The target, known as Secreted protein, has this sequence: MGTGMRWRTATAAVTTTLAGTLGLGLMAPVAHAAGHGPCYDGRCKTTVSRPTSIKVDSHRFGFGKLRITHISSRSVKMSATTTGGARLSGSTSPGGTVRLNNLRIRVQSVSGHKAKLVLAPAS

The starting minibinder has this sequence: MKIEFDELDKDSPSYVYANQYFVMKLTRQKNGTYKVVIRRAKDVSPSAGPSLEEVLDQIKRDNPIRVKKPEINGDTLILDIEPLPQ

In silico complex, binder last:
Amino acid sequence: MGTGMRWRTATAAVTTTLAGTLGLGLMAPVAHAAGHGPCYDGRCKTTVSRPTSIKVDSHRFGFGKLRITHISSRSVKMSATTTGGARLSGSTSPGGTVRLNNLRIRVQSVSGHKAKLVLAPAS
Amino acid sequence: MKIEFDELDKDSPSYVYANQYFVMKLTRQKNGTYKVVIRRAKDVSPSAGPSLEEVLDQIKRDNPIRVKKPEINGDTLILDIEPLPQ
């Protein structure tokens, strides 16, 4: 009853994140993230249920993909390859945080093989 | 190098910070201190980036902490830290 129909509005509601931008000169929808993804600016909450890659802004973070390589109730493992070729990796348990360069990834919770991740740029 | 103590859950097992030069892992201990293990990244030229001695100095300088029993052994820096009241 609700979420299914409202997720299509939530796809269009990517444009509501545009409401926080000044309207003048900002015609590009942030959901232009269709080419970049909803986590491109490093600010997102996302659920991952299997190993996957999350596209991020390489000019900002030094790598273009955050890879989630393993998900279990005990740990979530992640990695990235920098544009200079360095391999970054880290893992933590639910409640913990991994920071790769200036991107923070908090593992908020894990239920089954689904991990809720909160991404934010580091200070 | 600032340590973001606010990002640690009271029951959080660890905070991991990696960049091209090192990997740091902070683990909260039962007595309220933190064990810190820092390893130089394996691909780092010896002359690239800060030495582990410089990393230790940066941690001491940038954070309101008491450092206990710092030890550098090869590529690894191990220390216990105690946050000071701010």

All structures and binding effects described here are computed predictions, not experimental measurements.

For the binder mutant E7L+D9S+S12H, predicted binding to the target is higher than for the starting design. All three swaps lie in a loop. L7 gives up the glutamate's salt bridge to target R104 and rests against target T97 and R104, while S9 gains a hydrogen bond to the backbone of target G95. Where S12 only grazes the target, H12 hydrogen-bonds to its T92 and S93 and lies against its S93, G95 and G96. Binder S14 loses a hydrogen bond to target T92, and binder V16 loses its packing on target V98. No swap can take the credit alone, and all three carry forward as the current lead.

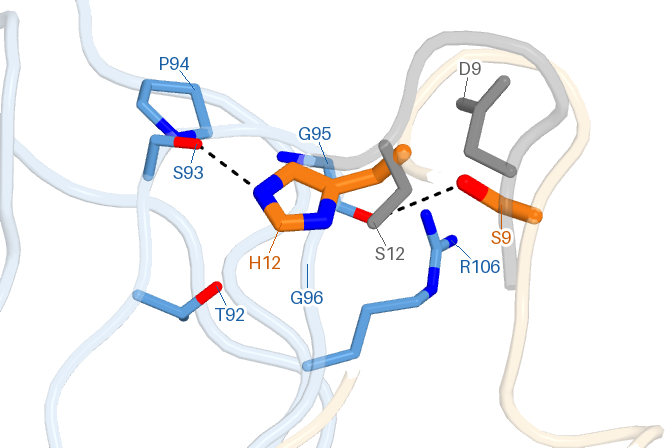
S12H and D9S near target T92, S93, P94, G95, G96 and R106, with old side chains gray, new ones orange and target residues blue. Here and below, any dashes link polar atoms that lie close in one sampled model; only those that persist from model to model count as bonds in the text.

Carrying A18K, the design is predicted to be a far weaker binder than the current lead. A18 sits in the binder's first strand, where its backbone hydrogen-bonds to the backbones of target R99 and N101. With lysine, no reliable bound arrangement emerges. A long, positive side chain may be hard to fit beside these paired strands.

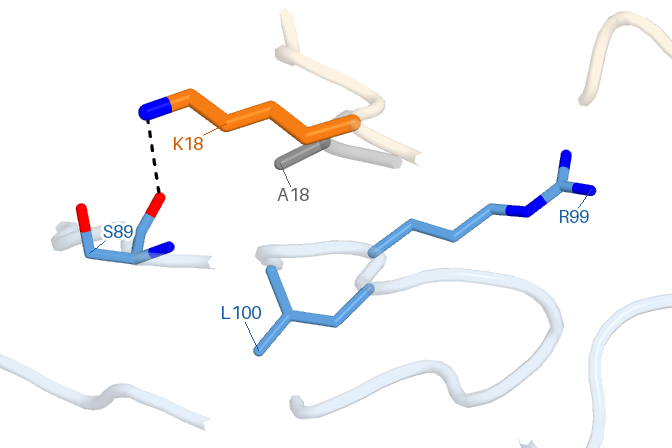
A18K beside target S89, R99 and L100.

For the Y17D mutant, the modelled interface binds far worse. In the same binder strand, Y17 lays its ring against target R99 and N101, whereas the mutant cannot be placed with confidence. Aspartate might seem a natural partner for arginine, but its charge apparently cannot replace the broad surface of a ring.

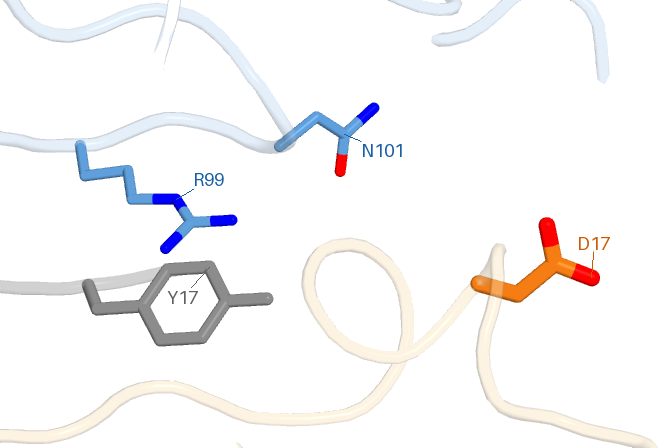
Y17D laid onto the earlier design's pose, with target R99 and N101.

H12S has essentially no effect on predicted binding. Restoring serine to this loop trades histidine's packing and its hydrogen bonds to target T92 and S93 for a hydrogen bond to the backbone of target G95. Histidine thus appears dispensable, which suggests that the earlier gain owes more to E7L, D9S or both. The current lead keeps H12.

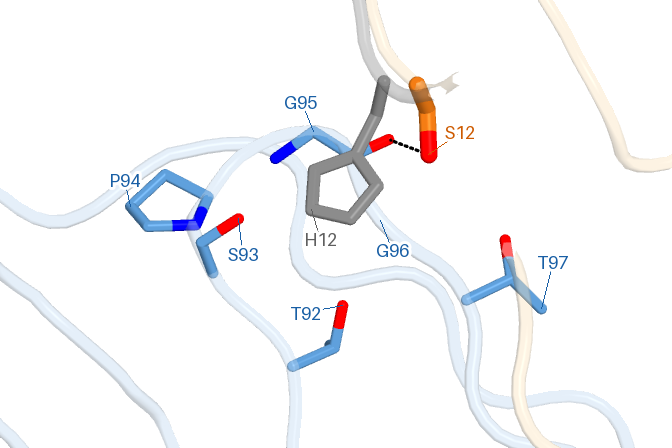
H12S beside the target stretch from T92 to T97.

The Y15Q+V16Y+Q20F mutant, set against the current lead, is a much weaker binder in the prediction. In the lead, strand residue Y15 rests on target T97, V16 pairs its backbone with target T97 and R99, and loop residue Q20 skims target A86, L88 and N101. The mutant has no dependable pose. Losing one ring or crowding in two others could be responsible, but these effects cannot be separated.

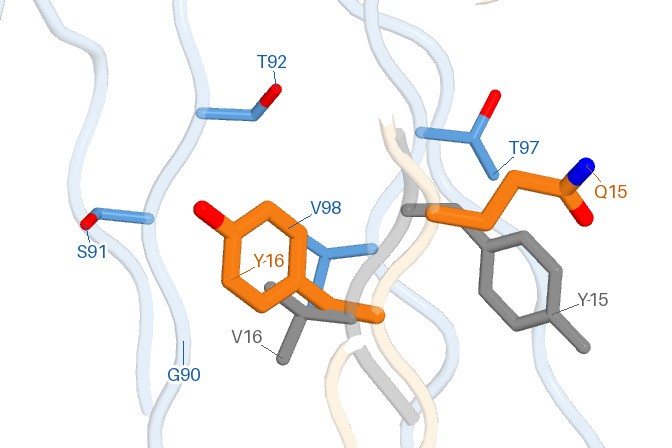
V16Y and Y15Q superimposed on the earlier design's pose, with target G90, S91, T92, T97 and V98.

When introduced into the current lead, E4L+V16I+A18E is expected to impair binding severely. Leucine removes the charge that lets binder loop residue E4 form salt bridges with target R99 and R104. The other swaps enlarge side chains where the binder's backbone pairs with target T97, R99 and N101. The mutant's placement is uncertain, so lost attraction and crowding both remain possible causes.

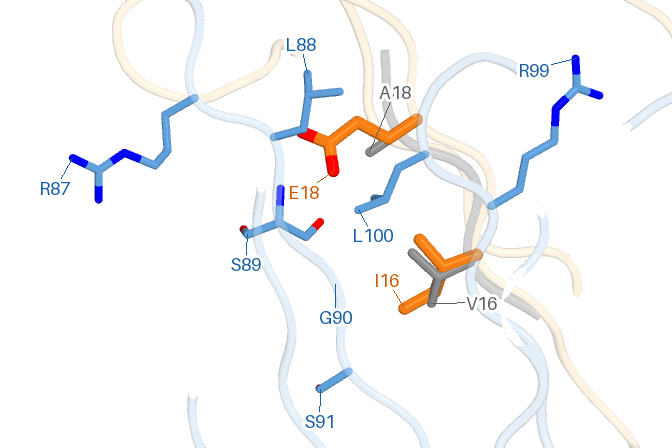
A18E and V16I laid onto the earlier design's pose, near target R87 to S91, R99 and L100.

For P83K, computed binding to the target is higher. Position 83 lies in the binder's sixth strand, and neither proline nor lysine keeps up any contact with the target, so contacts do not explain the gain. Replacing proline restores a backbone NH and relaxes a geometric restraint, which might suit the binder's own fold. This mutant becomes the current lead.

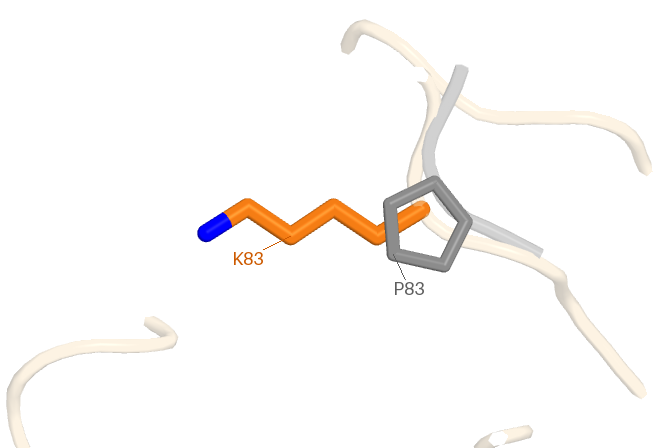
P83K, with no target residue close enough to be drawn.

Carrying E4I, the binder is predicted to be much weaker than the current lead. Isoleucine still leans on target R99, as the glutamate does, but the salt bridges to target R99 and R104 disappear. Since packing survives this single swap, the negative charge is probably what matters beside the two arginines.

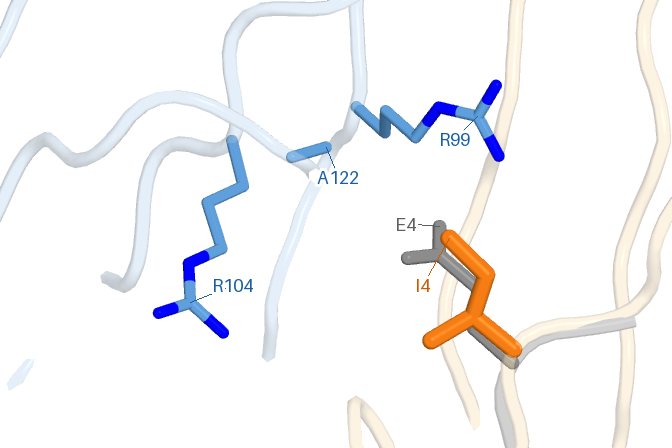
E4I with target R99, R104 and A122.

For the Y17F mutant, the modelled interface binds about as well as before. Phenylalanine covers target R99 and N101 just as tyrosine does. The ring therefore seems to do the work, offering a flat face to these side chains, while the hydroxyl adds little. Y17 stays in the current lead.

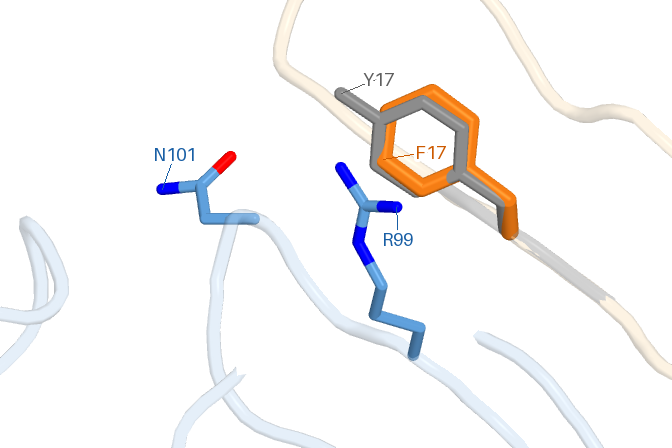
Y17F beside target R99 and N101.

H12Q+V16D+Y17D greatly weakens predicted binding. The swaps replace the histidine bonded to target T92 and S93, the valine paired with target T97 and R99, and the ring lying on target R99 and N101. No convincing complex results. Y17D is very damaging by itself and may be explanation enough, so we learn little about the other two swaps.

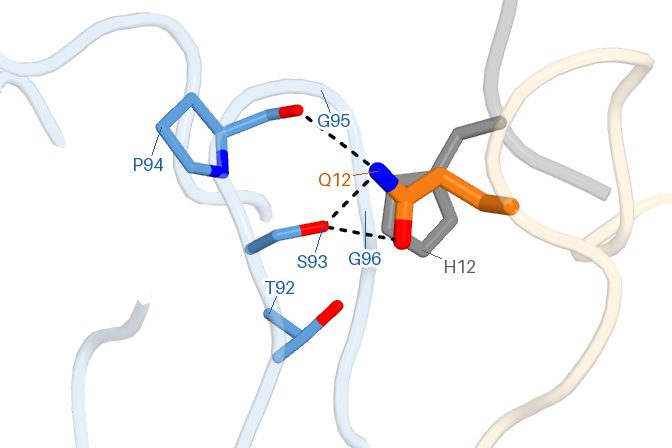
H12Q beside the target stretch from T92 to G96.

Set against the current lead, the H12T mutant is predicted to be a weaker binder. Threonine still nestles against target G95 and G96 but lacks the hydrogen bonds to target T92 and S93. The binder also shifts, and its E4 no longer packs against target R99. Because serine is tolerated here, losing histidine's bonds is unlikely to be the whole cause. Threonine's branch near the backbone may fit this loop less well.

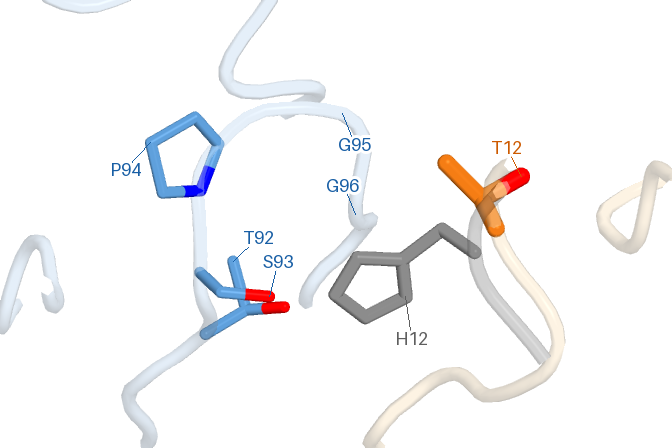
H12T with target T92, S93, P94, G95 and G96.

When introduced into this binder, Y17K sharply impairs computed binding. The ring that covers target R99 and N101 is gone, and the mutant finds no well-defined position. Lysine could repel the arginine, but aspartate fares badly too while phenylalanine is tolerated, so the simpler inference is that this site favors an aromatic ring.

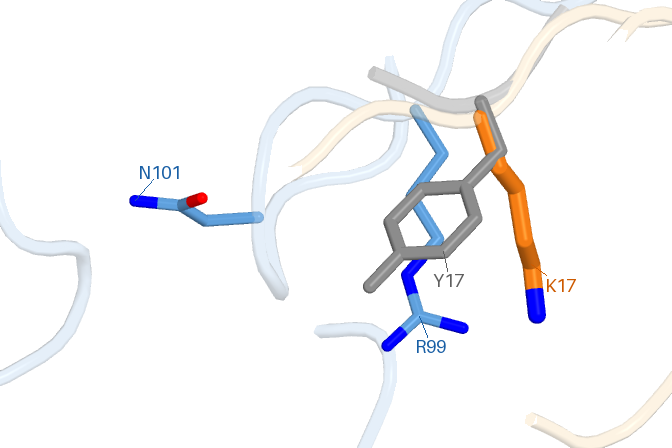
Y17K superimposed on the earlier design's pose, with target R99 and N101.

For Y15T, predicted binding is far lower. Tyrosine's packing against target T97 gives way to a hydrogen bond from threonine to that residue's backbone, and binder H12 loses its hydrogen bond to target T92. A new hydrogen bond need not be a net gain: here it apparently cannot make up for the large side chain it replaces.

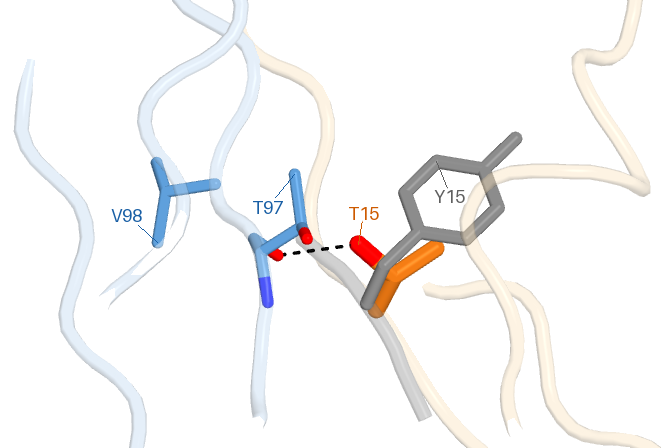
Y15T beside target T97 and V98.

Carrying Q20K, the design is expected to bind much like the current lead. Either side chain in this loop only brushes target A86, L88 and N101, which may be why the added charge matters little. Binder E4 loses its packing against target R99 at no evident cost. The swap is not kept.

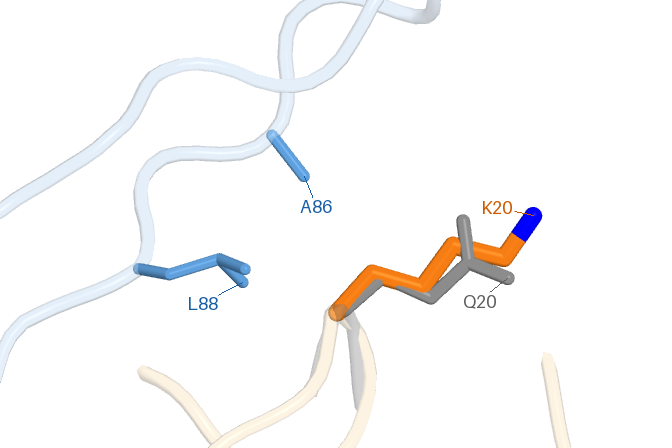
Q20K near target A86 and L88.

For the E4N+Y15F+Y17F mutant, the modelled interface binds far worse. Asparagine cannot reproduce the salt bridges from binder E4 to target R99 and R104, and the rings that rest on target T97, R99 and N101 lose their hydroxyls. No trustworthy pose is available to show new contacts. Given E4I and Y17F alone, the lost charge is a likely cause, although Y15F may contribute.

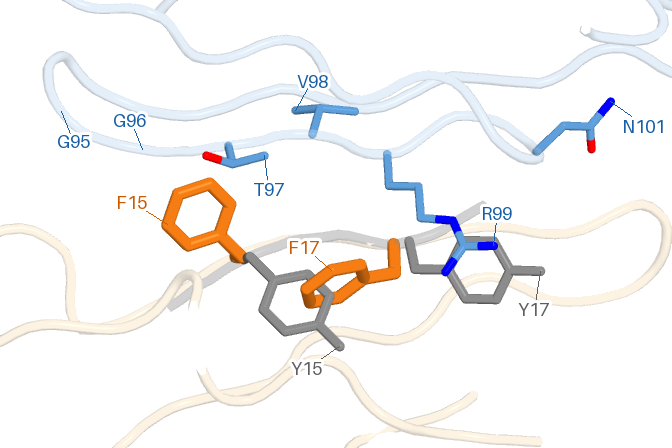
Y17F and Y15F laid onto the earlier design's pose, with target G95 to R99 and N101.

S14Y improves predicted binding. At this position in the binder's first strand, serine makes only glancing contact with target T97, and tyrosine makes similarly faint contact with target S91, T92 and S93. The larger side chain may cover a little more surface, but such light contacts do not clearly explain the gain. The swap joins the current lead.

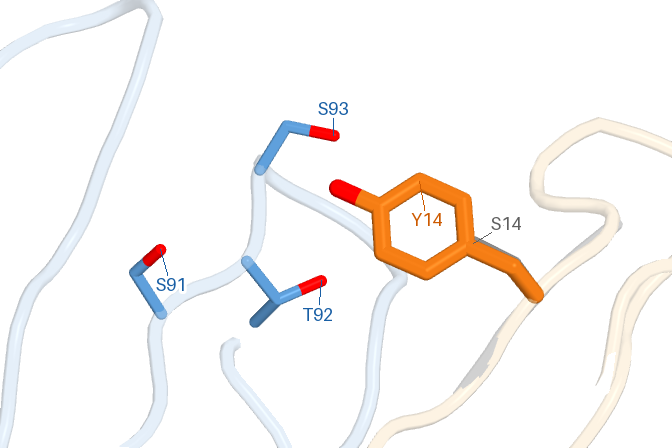
S14Y beside target S91, T92 and S93.

The K2T+L7V+A18R mutant, set against the current lead, is computed to be a far weaker binder. Binder loop position 2 hardly reaches target R99 before or after, and the shorter V7 loses most of leucine's contact with target T97 and R104. Binder R18 keeps the backbone bonds to target R99 and N101 and adds packing against target L88 and L100, but the binder shifts. A18K hints that a long side chain here is costly, though the thinner packing at position 7 could also matter. None of these swaps is kept.

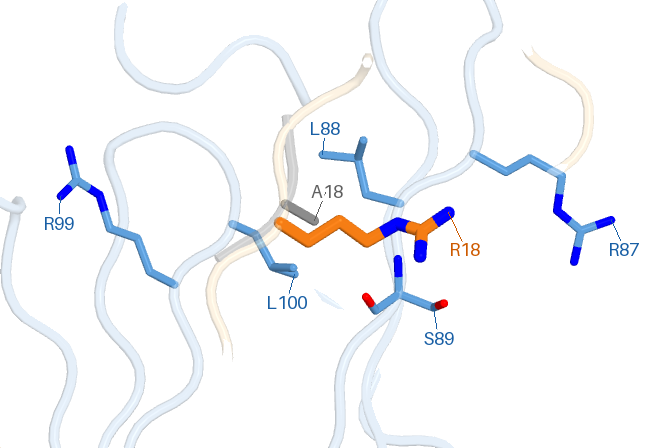
A18R among target R87, L88, S89, R99 and L100.

The best design overall carries E7L+D9S+S12H+S14Y+P83K. It is predicted to bind far better than the starting design, and its interface is modelled with confidence.

Its sequence is: MKIEFDLLSKDHPYYVYANQYFVMKLTRQKNGTYKVVIRRAKDVSPSAGPSLEEVLDQIKRDNPIRVKKPEINGDTLILDIEKLPQ

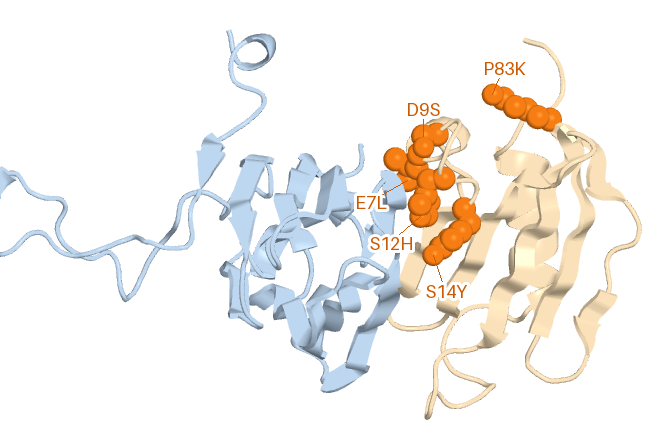
The whole final complex, with the target pale blue, the binder pale orange and the side chains that differ from the start as orange spheres.

Against this target, the predictions favor a binder strand whose positions 16 and 18 pair backbone to backbone with target T97, R99 and N101. Valine and alanine serve there, and every mutant that replaces either fares much worse, although only A18K is tested alone. Alongside them, the favored side chains are tyrosine at binder position 15, resting on target T97, and an aromatic ring at 17, covering target R99 and N101.

Around that strand, the predictions favor glutamate at binder position 4, facing target R99 and R104. Binder L7, against target T97 and R104, and binder S9 belong to a favorable combination, while position 12 accepts histidine or serine. Binder Y14 and K83 each help predicted binding for reasons the contacts leave open. The changes to avoid in the binder, on these predictions, are removing the charge at 4, placing threonine at 12 or 15, trading the ring at 17 for a charged group, and putting a long, charged side chain at 18.